# A nanobody against a Verrucomicrobiota peptidase A2 domain-containing protein

The target is a peptidase A2 domain-containing protein from a Verrucomicrobiota bacterium.

Target sequence: MPNPLHREENGALTVPCSIRDQSARLLVDTGAFVTSFHEALFKSLGIASEPTRVSAHFASGMAKHISAAQINDLKIGDFKVPPEKFGVTALPDFALRQGSTRISGILGMDTLYICHAIIDLDNMNLFLK

Starting nanobody, numbered sequentially along the chain: QVQLQESGGGLVQAGDSLRLSCAASGRTFAYNLMGWFRQAPGKEREFVAASGDFTLLLDSVKGRFTISRNNAKNTVYLQMNSLKPEDTAVYYCVAIVAKPDDDNDGIILLVYWGQGTQVTVSS

Structure prediction before any mutation:
Amino acid sequence: MPNPLHREENGALTVPCSIRDQSARLLVDTGAFVTSFHEALFKSLGIASEPTRVSAHFASGMAKHISAAQINDLKIGDFKVPPEKFGVTALPDFALRQGSTRISGILGMDTLYICHAIIDLDNMNLFLK
Amino acid sequence: QVQLQESGGGLVQAGDSLRLSCAASGRTFAYNLMGWFRQAPGKEREFVAASGDFTLLLDSVKGRFTISRNNAKNTVYLQMNSLKPEDTAVYYCVAIVAKPDDDNDGIILLVYWGQGTQVTVSS
């Protein structure tokens, strides 16, 4: 199912998503092992998370603990993502800012692989199934 | 096809160091995510470290293990210092690569696992 990609001014690829009908935008990042949402989004939605045994180490030198949350109603564009646990962390501001766009999370390889993603840069589409 | 070959495992004593290597051979791809999982006897496979746009690291190995990468050689390394008996496991390399899809103009994602290398840390 095709979902429109948007190329930001800094070259980043983003895609629309929704959780509990709240619209957001994710960075499509083939350089990220795990899908992670910025914790402020989940706090505003009242979604509980639990600590994991894993931390993310950013180029800034910052380390942030990754929590996990069960999400049953994630949609990327019109595609319904299977219910799964996703990462939750305090993303640093440089990660949240993609050109003039603020993202709410990073769509990583775990989700892209499970959803059999095809990234079509010629037509700017993300195919999921 | 991509093939992963781990090396550098062995039997060591607590407090020793080991450096694991994982070389990817076959086709060269523009995007490689590489990382390490481990599996101790009778336990489920556990994530250890991943090298990408940011580094993911299991908290229990923080300060002891360091992941690094040589992209020219398609090789990822796991430097394991201050080893403990709890680190005893088979260590598996994983690579996730983006490959052009011959049937369309898109890029598909493929996951490859190594055969594993045994690390045994005695008292």

All structures and binding effects described here are computed predictions, and none is an experimental measurement.

## The target's Ile119 strand and the surface around Phe33

With the starting design as the current lead, I107Y in CDR3 keeps predicted affinity at about baseline. Ile107 and its tyrosine replacement both form a backbone hydrogen bond with the target's Ile119. A main-chain bond asks little of the side chain, which probably explains the tolerance. Ile107 stays.

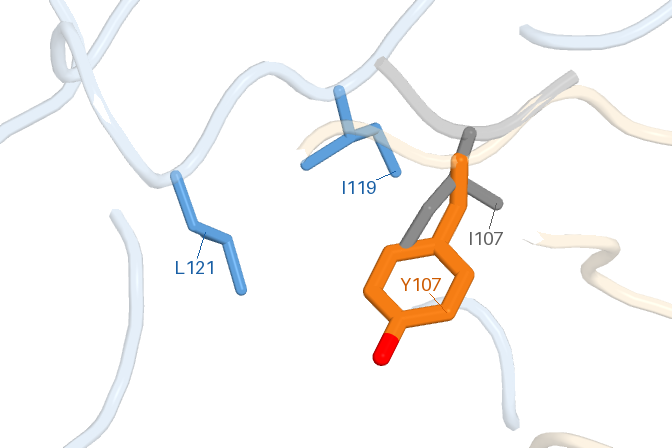
I107Y beside target Ile119 and Leu121, with the old side chain in gray, the new one in orange and target residues in blue. Here and below, any dashes link polar atoms that lie close in one sampled model; the text follows the consensus of the predictions, so the two can differ.

The A50P variant, altered in CDR2, is predicted to associate with the target far less readily than the current lead. Ala50 rests against the target's Phe33, whereas the proline variant cannot be placed on the target with confidence, so its contacts are unknown. Proline lacks an amide hydrogen and restricts the backbone, and it may distort this part of the nanobody. Alanine is kept.

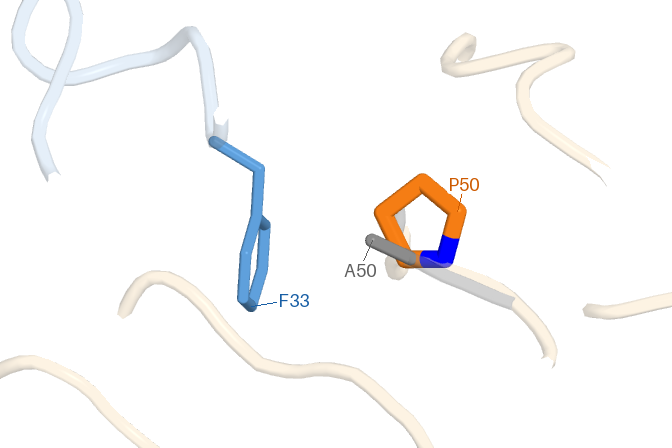
A50P near target Phe33, with the variant laid onto the earlier design's pose.

In silico, F54Y in CDR2 should leave affinity essentially unchanged. Phe54 lies among the target's Ala32, Ala56, Phe58 and Ile106. Tyrosine keeps all but Ile106, and the nanobody's Lys62 parts from target His57. The site seems to accept an added hydroxyl without rewarding it, and Phe54 remains.

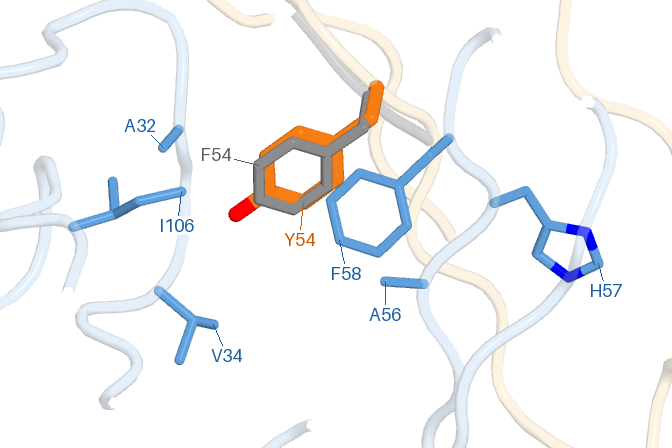
F54Y among target Ala32, Ala56, Phe58 and Ile106.

## The target's Tyr113 helix and Asp29 loop

Given V111R in CDR3, the variant is expected to surpass the current lead in binding. Valine and arginine both touch Tyr113 on a target helix, so no new partner accounts for the gain. Arginine may make more of the same ring, since its long chain and flat, positively charged end suit an aromatic face. This variant becomes the current lead.

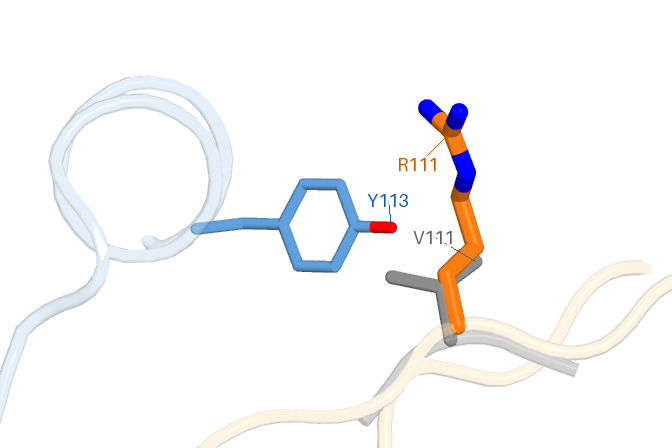
V111R next to target Tyr113.

Against that baseline, G35F in CDR1 sharply lowers predicted affinity. Gly35 only grazes the target's Phe33, while phenylalanine presses against it. The nanobody's Leu56 also gains contact with that ring, but its Val94 loses it, and its Leu33 leaves target Gly31 and Ala32. A large side chain here probably crowds out its neighbors, so Gly35 is retained.

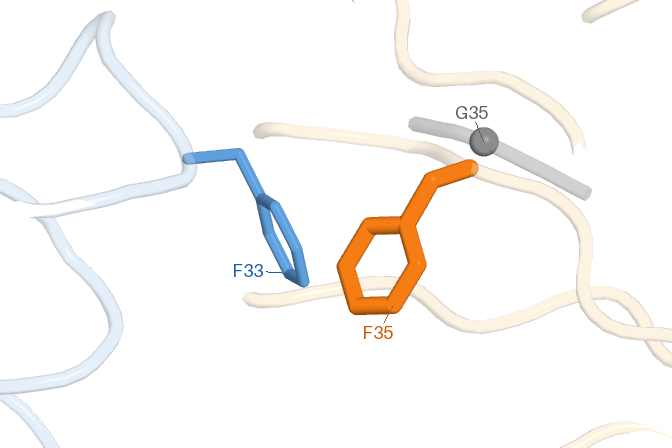
G35F next to target Phe33.

The D53K variant, in CDR2, is modelled as associating less readily than the current lead. Asp53 touches the target's Gly31 and bonds to its backbone, but also sits near the like charge of target Asp29. Lysine turns that apparent repulsion into a salt bridge and keeps the backbone bond. However, it no longer nestles against Gly31, and the nanobody's Leu33 and Phe54 both lose target Ala32. Local fit may matter more here than charge pairing, and Asp53 stays.

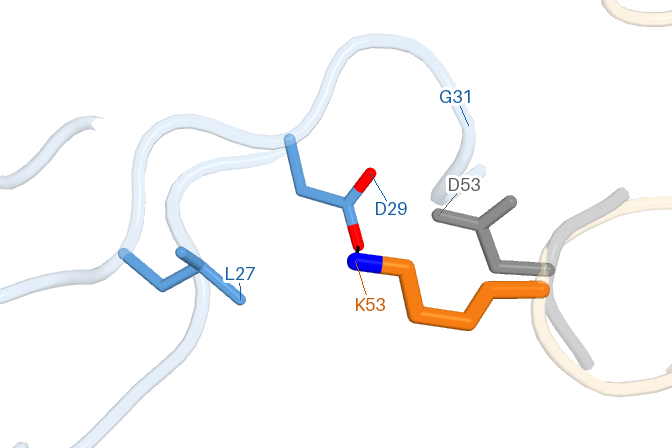
D53K beside target Leu27, Asp29 and Gly31.

By computation, I96F in CDR3 should raise affinity. In the current lead, Ile96 reaches only the target's Met109, whereas phenylalanine spans Phe33, Met109 and Tyr113. The nanobody's Leu56 gains contact with Phe33 as its Val94 loses it. The broader ring plausibly fills a nonpolar space between the target's loop and helix. The current lead now carries I96F/V111R.

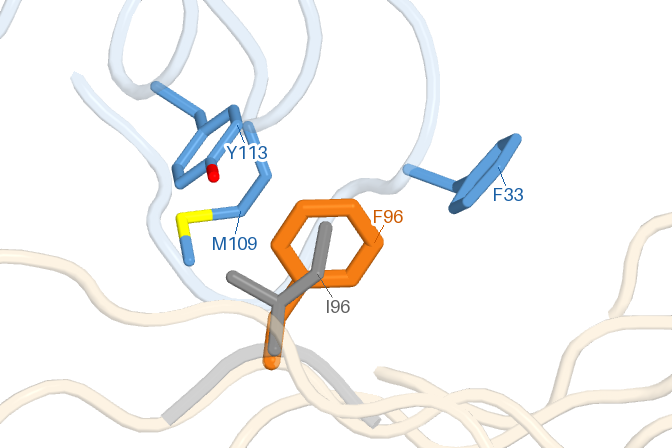
I96F among target Phe33, Met109 and Tyr113.

With D53K introduced into this new background, the variant is expected to fall short of the current lead. Lysine again forms the salt bridge to target Asp29, and this time it preserves both the bond and the close contact with Gly31. The visible loss is between the nanobody's Leu56 and target Val54. The contacts do not fully explain the result, but the salt bridge again brings no net benefit, and lysine is set aside.

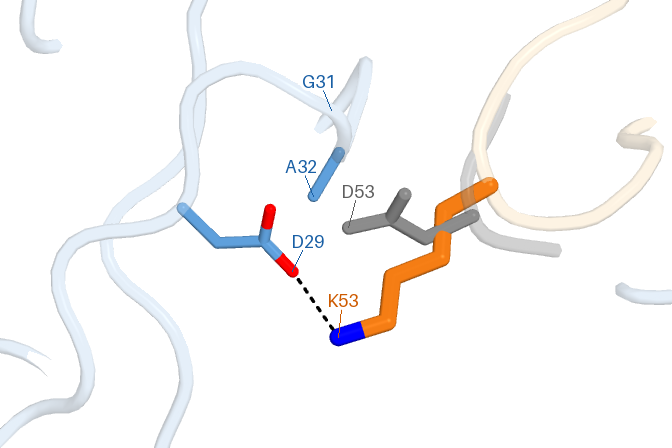
D53K beside target Asp29, Gly31 and Ala32.

Relative to the same lead, D53Y lowers predicted affinity. Tyrosine removes the like-charge pairing and keeps the backbone bond to target Gly31, but its side chain lies against target Phe94 instead. The nanobody's Phe47 and Leu56 lose target Phe33, while its Val94 regains it. Since both a positive and a neutral replacement fare worse, aspartate's compact size may be what suits this loop. It is retained.

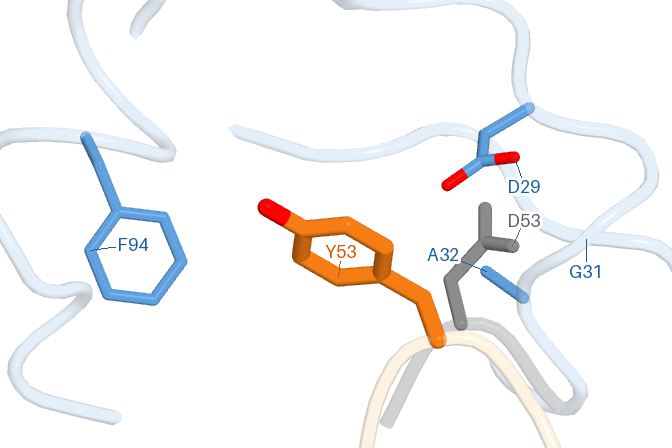
D53Y with target Asp29, Gly31, Ala32 and Phe94.

## The target strands at Ile118 and Ser55

The G106P variant, in CDR3, is predicted to associate about as readily as the current lead. Gly106 skims the target's Ile118, Ile119 and Asp120. Proline settles against Ile118, and the nanobody's Ile107 gains contact with Ile119. The loop appears to tolerate a rigid residue, but the added contact yields no clear advantage, so Gly106 stays.

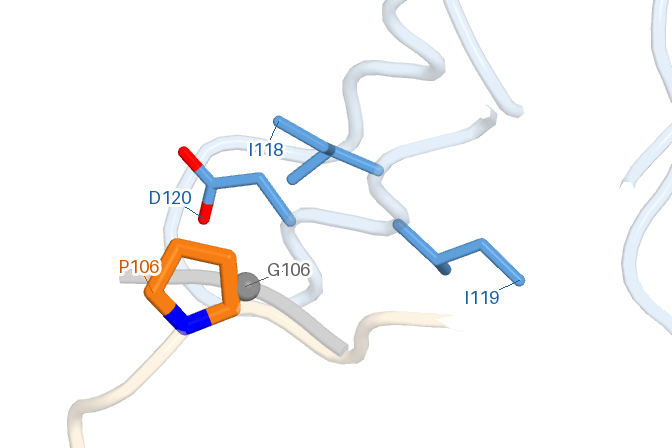
G106P along target Ile118, Ile119 and Asp120.

In silico, D59Y in CDR2 should reduce affinity greatly. Asp59 lies against the target's Arg53 and Val54 and hydrogen-bonds to His65 and to both the backbone and side chain of Ser55. Tyrosine keeps a backbone bond to Arg53 and touches Arg53 and His65, but gives up the other hydrogen bonds and the Val54 contact. Farther off, the nanobody's Ile107 loses target Leu121. A short carboxylate can accept several hydrogen bonds at close range, which a bulky phenol probably cannot reproduce. Asp59 is kept.

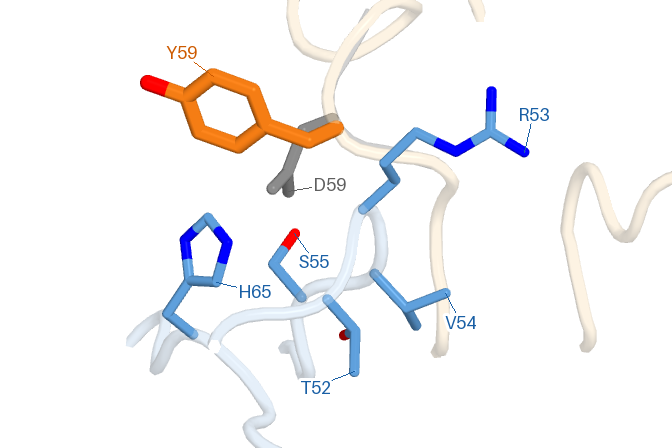
D59Y among target Arg53, Val54, Ser55 and His65.

Given I108Q in CDR3, the variant is expected to roughly equal the current lead in binding. Ile108 only brushes the target's Ala117 and Ile118, and glutamine brushes Ala117 alone, while the nanobody's Ile107 loses target Leu121. The position seems too peripheral for the change in polarity to matter much, and isoleucine remains.

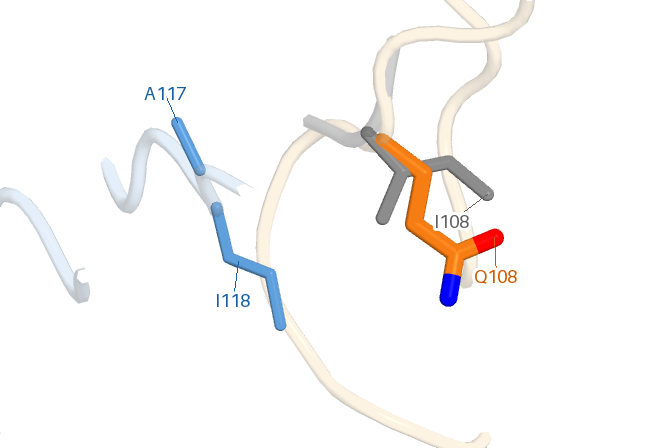
I108Q near target Ala117 and Ile118.

## The nanobody's CDR1 and CDR2 face

With the current lead as the baseline, L33S in CDR1 raises predicted affinity. Leu33 touches the target's Gly31, Ala32, Phe33 and Met109, while serine touches only Phe33. The nanobody's Asp53 closes against target Asp29 and its Val94 regains Phe33, although its Phe54 loses target Ala56 and its Lys62 loses His57. The contacts alone do not explain the gain, but a smaller residue may let the target's loop seat more comfortably. The current lead becomes L33S/I96F/V111R.

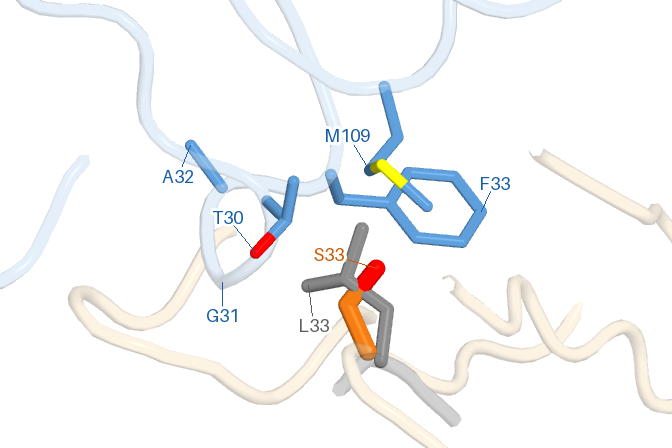
L33S beside target Thr30, Gly31, Ala32, Phe33 and Met109.

The L57Y variant, in CDR2, is modelled as associating about as readily as the current lead. Leucine and tyrosine make the same backbone hydrogen bond with the target's Ser55, though the neighboring Leu56 loses target Phe33. As at nanobody position 107, the main chain appears to do the work. Leu57 stays.

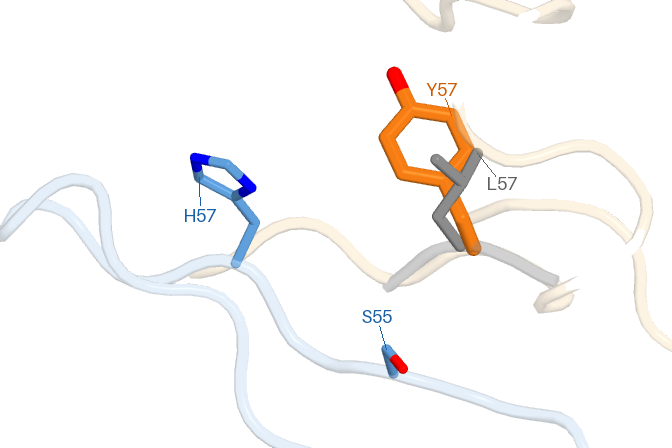
L57Y beside target Ser55 and His57.

By computation, F54Y should not appreciably alter affinity in this background. Tyrosine keeps the target's Phe58 and exchanges Ala32 and Ile106 for Ala56. The nanobody's Lys62 returns to target His57, and its Asp53 eases away from Asp29. Both tests suggest that either aromatic ring serves, with Phe58 as the constant partner. Phenylalanine is retained.

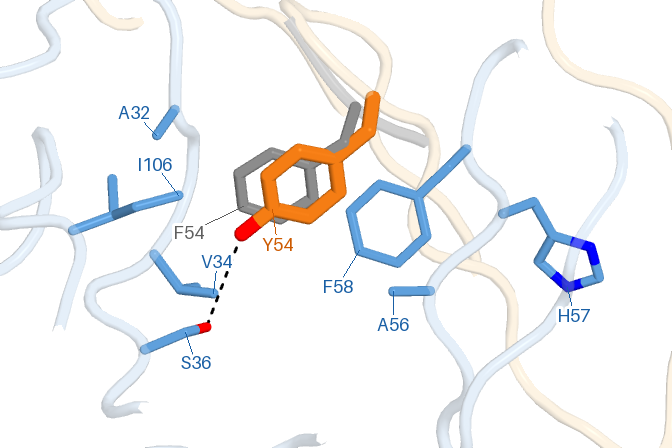
F54Y among target Ala32, Ala56, Phe58 and Ile106.

With M34S in CDR1, the variant is expected to match the current lead. Methionine and serine alike make only glancing contact with target Phe33. Nearby, the nanobody's Phe54 trades Ala32 for Ala56, its Leu57 and Lys62 meet His57, and its Asp53 and Leu56 draw back from Asp29 and Phe33, respectively. These shifts seem to balance, and Met34 remains.

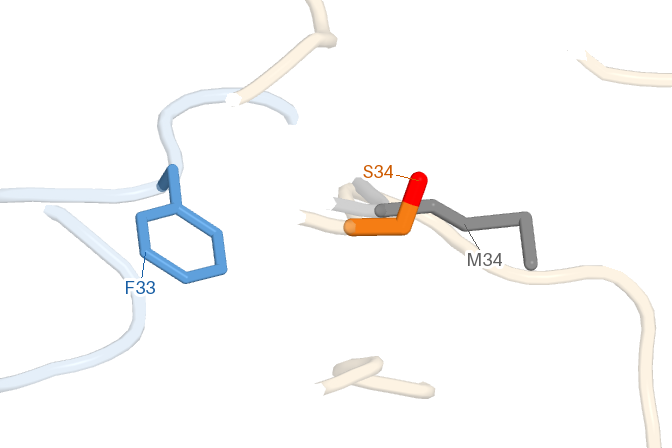
M34S near target Phe33.

## CDR3 along the target's Ile118 strand and Tyr113 helix

Measured against the current lead in the model, G106N keeps predicted affinity near baseline. Asparagine rests against the target's Ile118 and Asp120, which glycine only skims, and the nanobody's Ile107 gains contact with Ile119. As with proline, closer contact along this strand seems to add little, so glycine is kept.

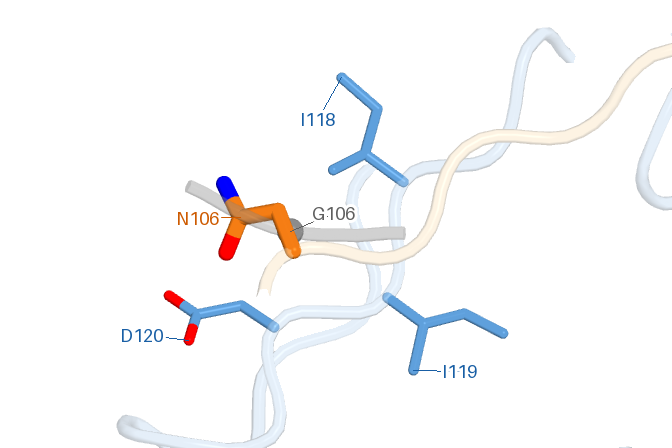
G106N along target Ile118, Ile119 and Asp120.

The R111Y variant is predicted to associate less readily than the current lead. Tyrosine touches the target's Tyr113 just as arginine does, so the contacts do not distinguish them. Arginine outperforms both valine and tyrosine, which suggests that its charge or flexible reach matters, perhaps through a cation–π interaction. Arg111 stays.

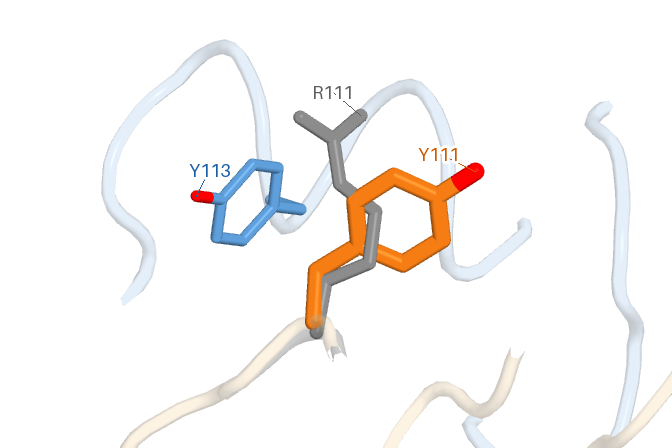
R111Y next to target Tyr113.

## The complex as a whole

The best design is L33S/I96F/V111R. It has a confidently modelled interface and is predicted to bind far better than the starting nanobody.

Final sequence: QVQLQESGGGLVQAGDSLRLSCAASGRTFAYNSMGWFRQAPGKEREFVAASGDFTLLLDSVKGRFTISRNNAKNTVYLQMNSLKPEDTAVYYCVAFVAKPDDDNDGIILLRYWGQGTQVTVSS

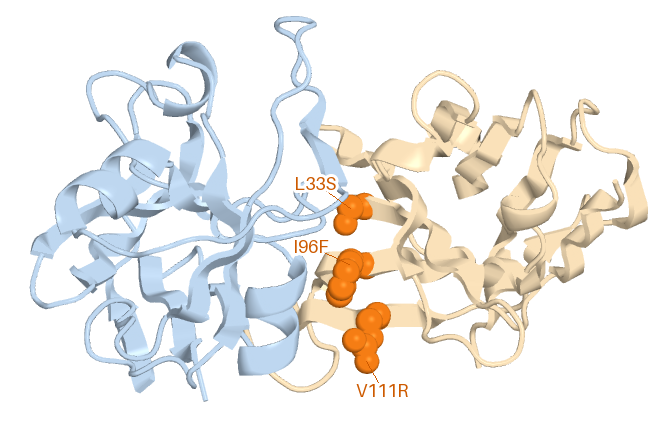
The final complex, with the target in pale blue, the nanobody in pale orange and the L33S/I96F/V111R side chains as orange spheres.

## What the target wants from a binder

The predictions favor a close but uncrowded fit around the target's Phe33, which the nanobody surrounds with Ser33, Phe37, Phe47, Ala50, Leu56, Val94 and Phe96. They favor small residues at nanobody positions 33, 35 and 50, and an aromatic ring at 96 that also reaches target Met109 and Tyr113. On that helix, nanobody Leu109 supplies nonpolar contact, and arginine is the best residue tried at 111.

Along CDR2, the predictions favor Asp59 for its hydrogen bonding to target Ser55, a compact aspartate at 53 despite the nearby target Asp29, and either phenylalanine or tyrosine at 54 against target Phe58. Backbone bonds from nanobody positions 55, 57 and 107 fasten it to the target's strands, and its Glu46 forms a salt bridge with target Arg53. Nanobody positions 34, 57, 106, 107 and 108 tolerate the replacements tried without clear gain.

The substitutions to avoid, by these predictions, are above all proline at 50 and bulky rings at 35 or 59, followed by lysine or tyrosine at 53 and tyrosine in place of Arg111.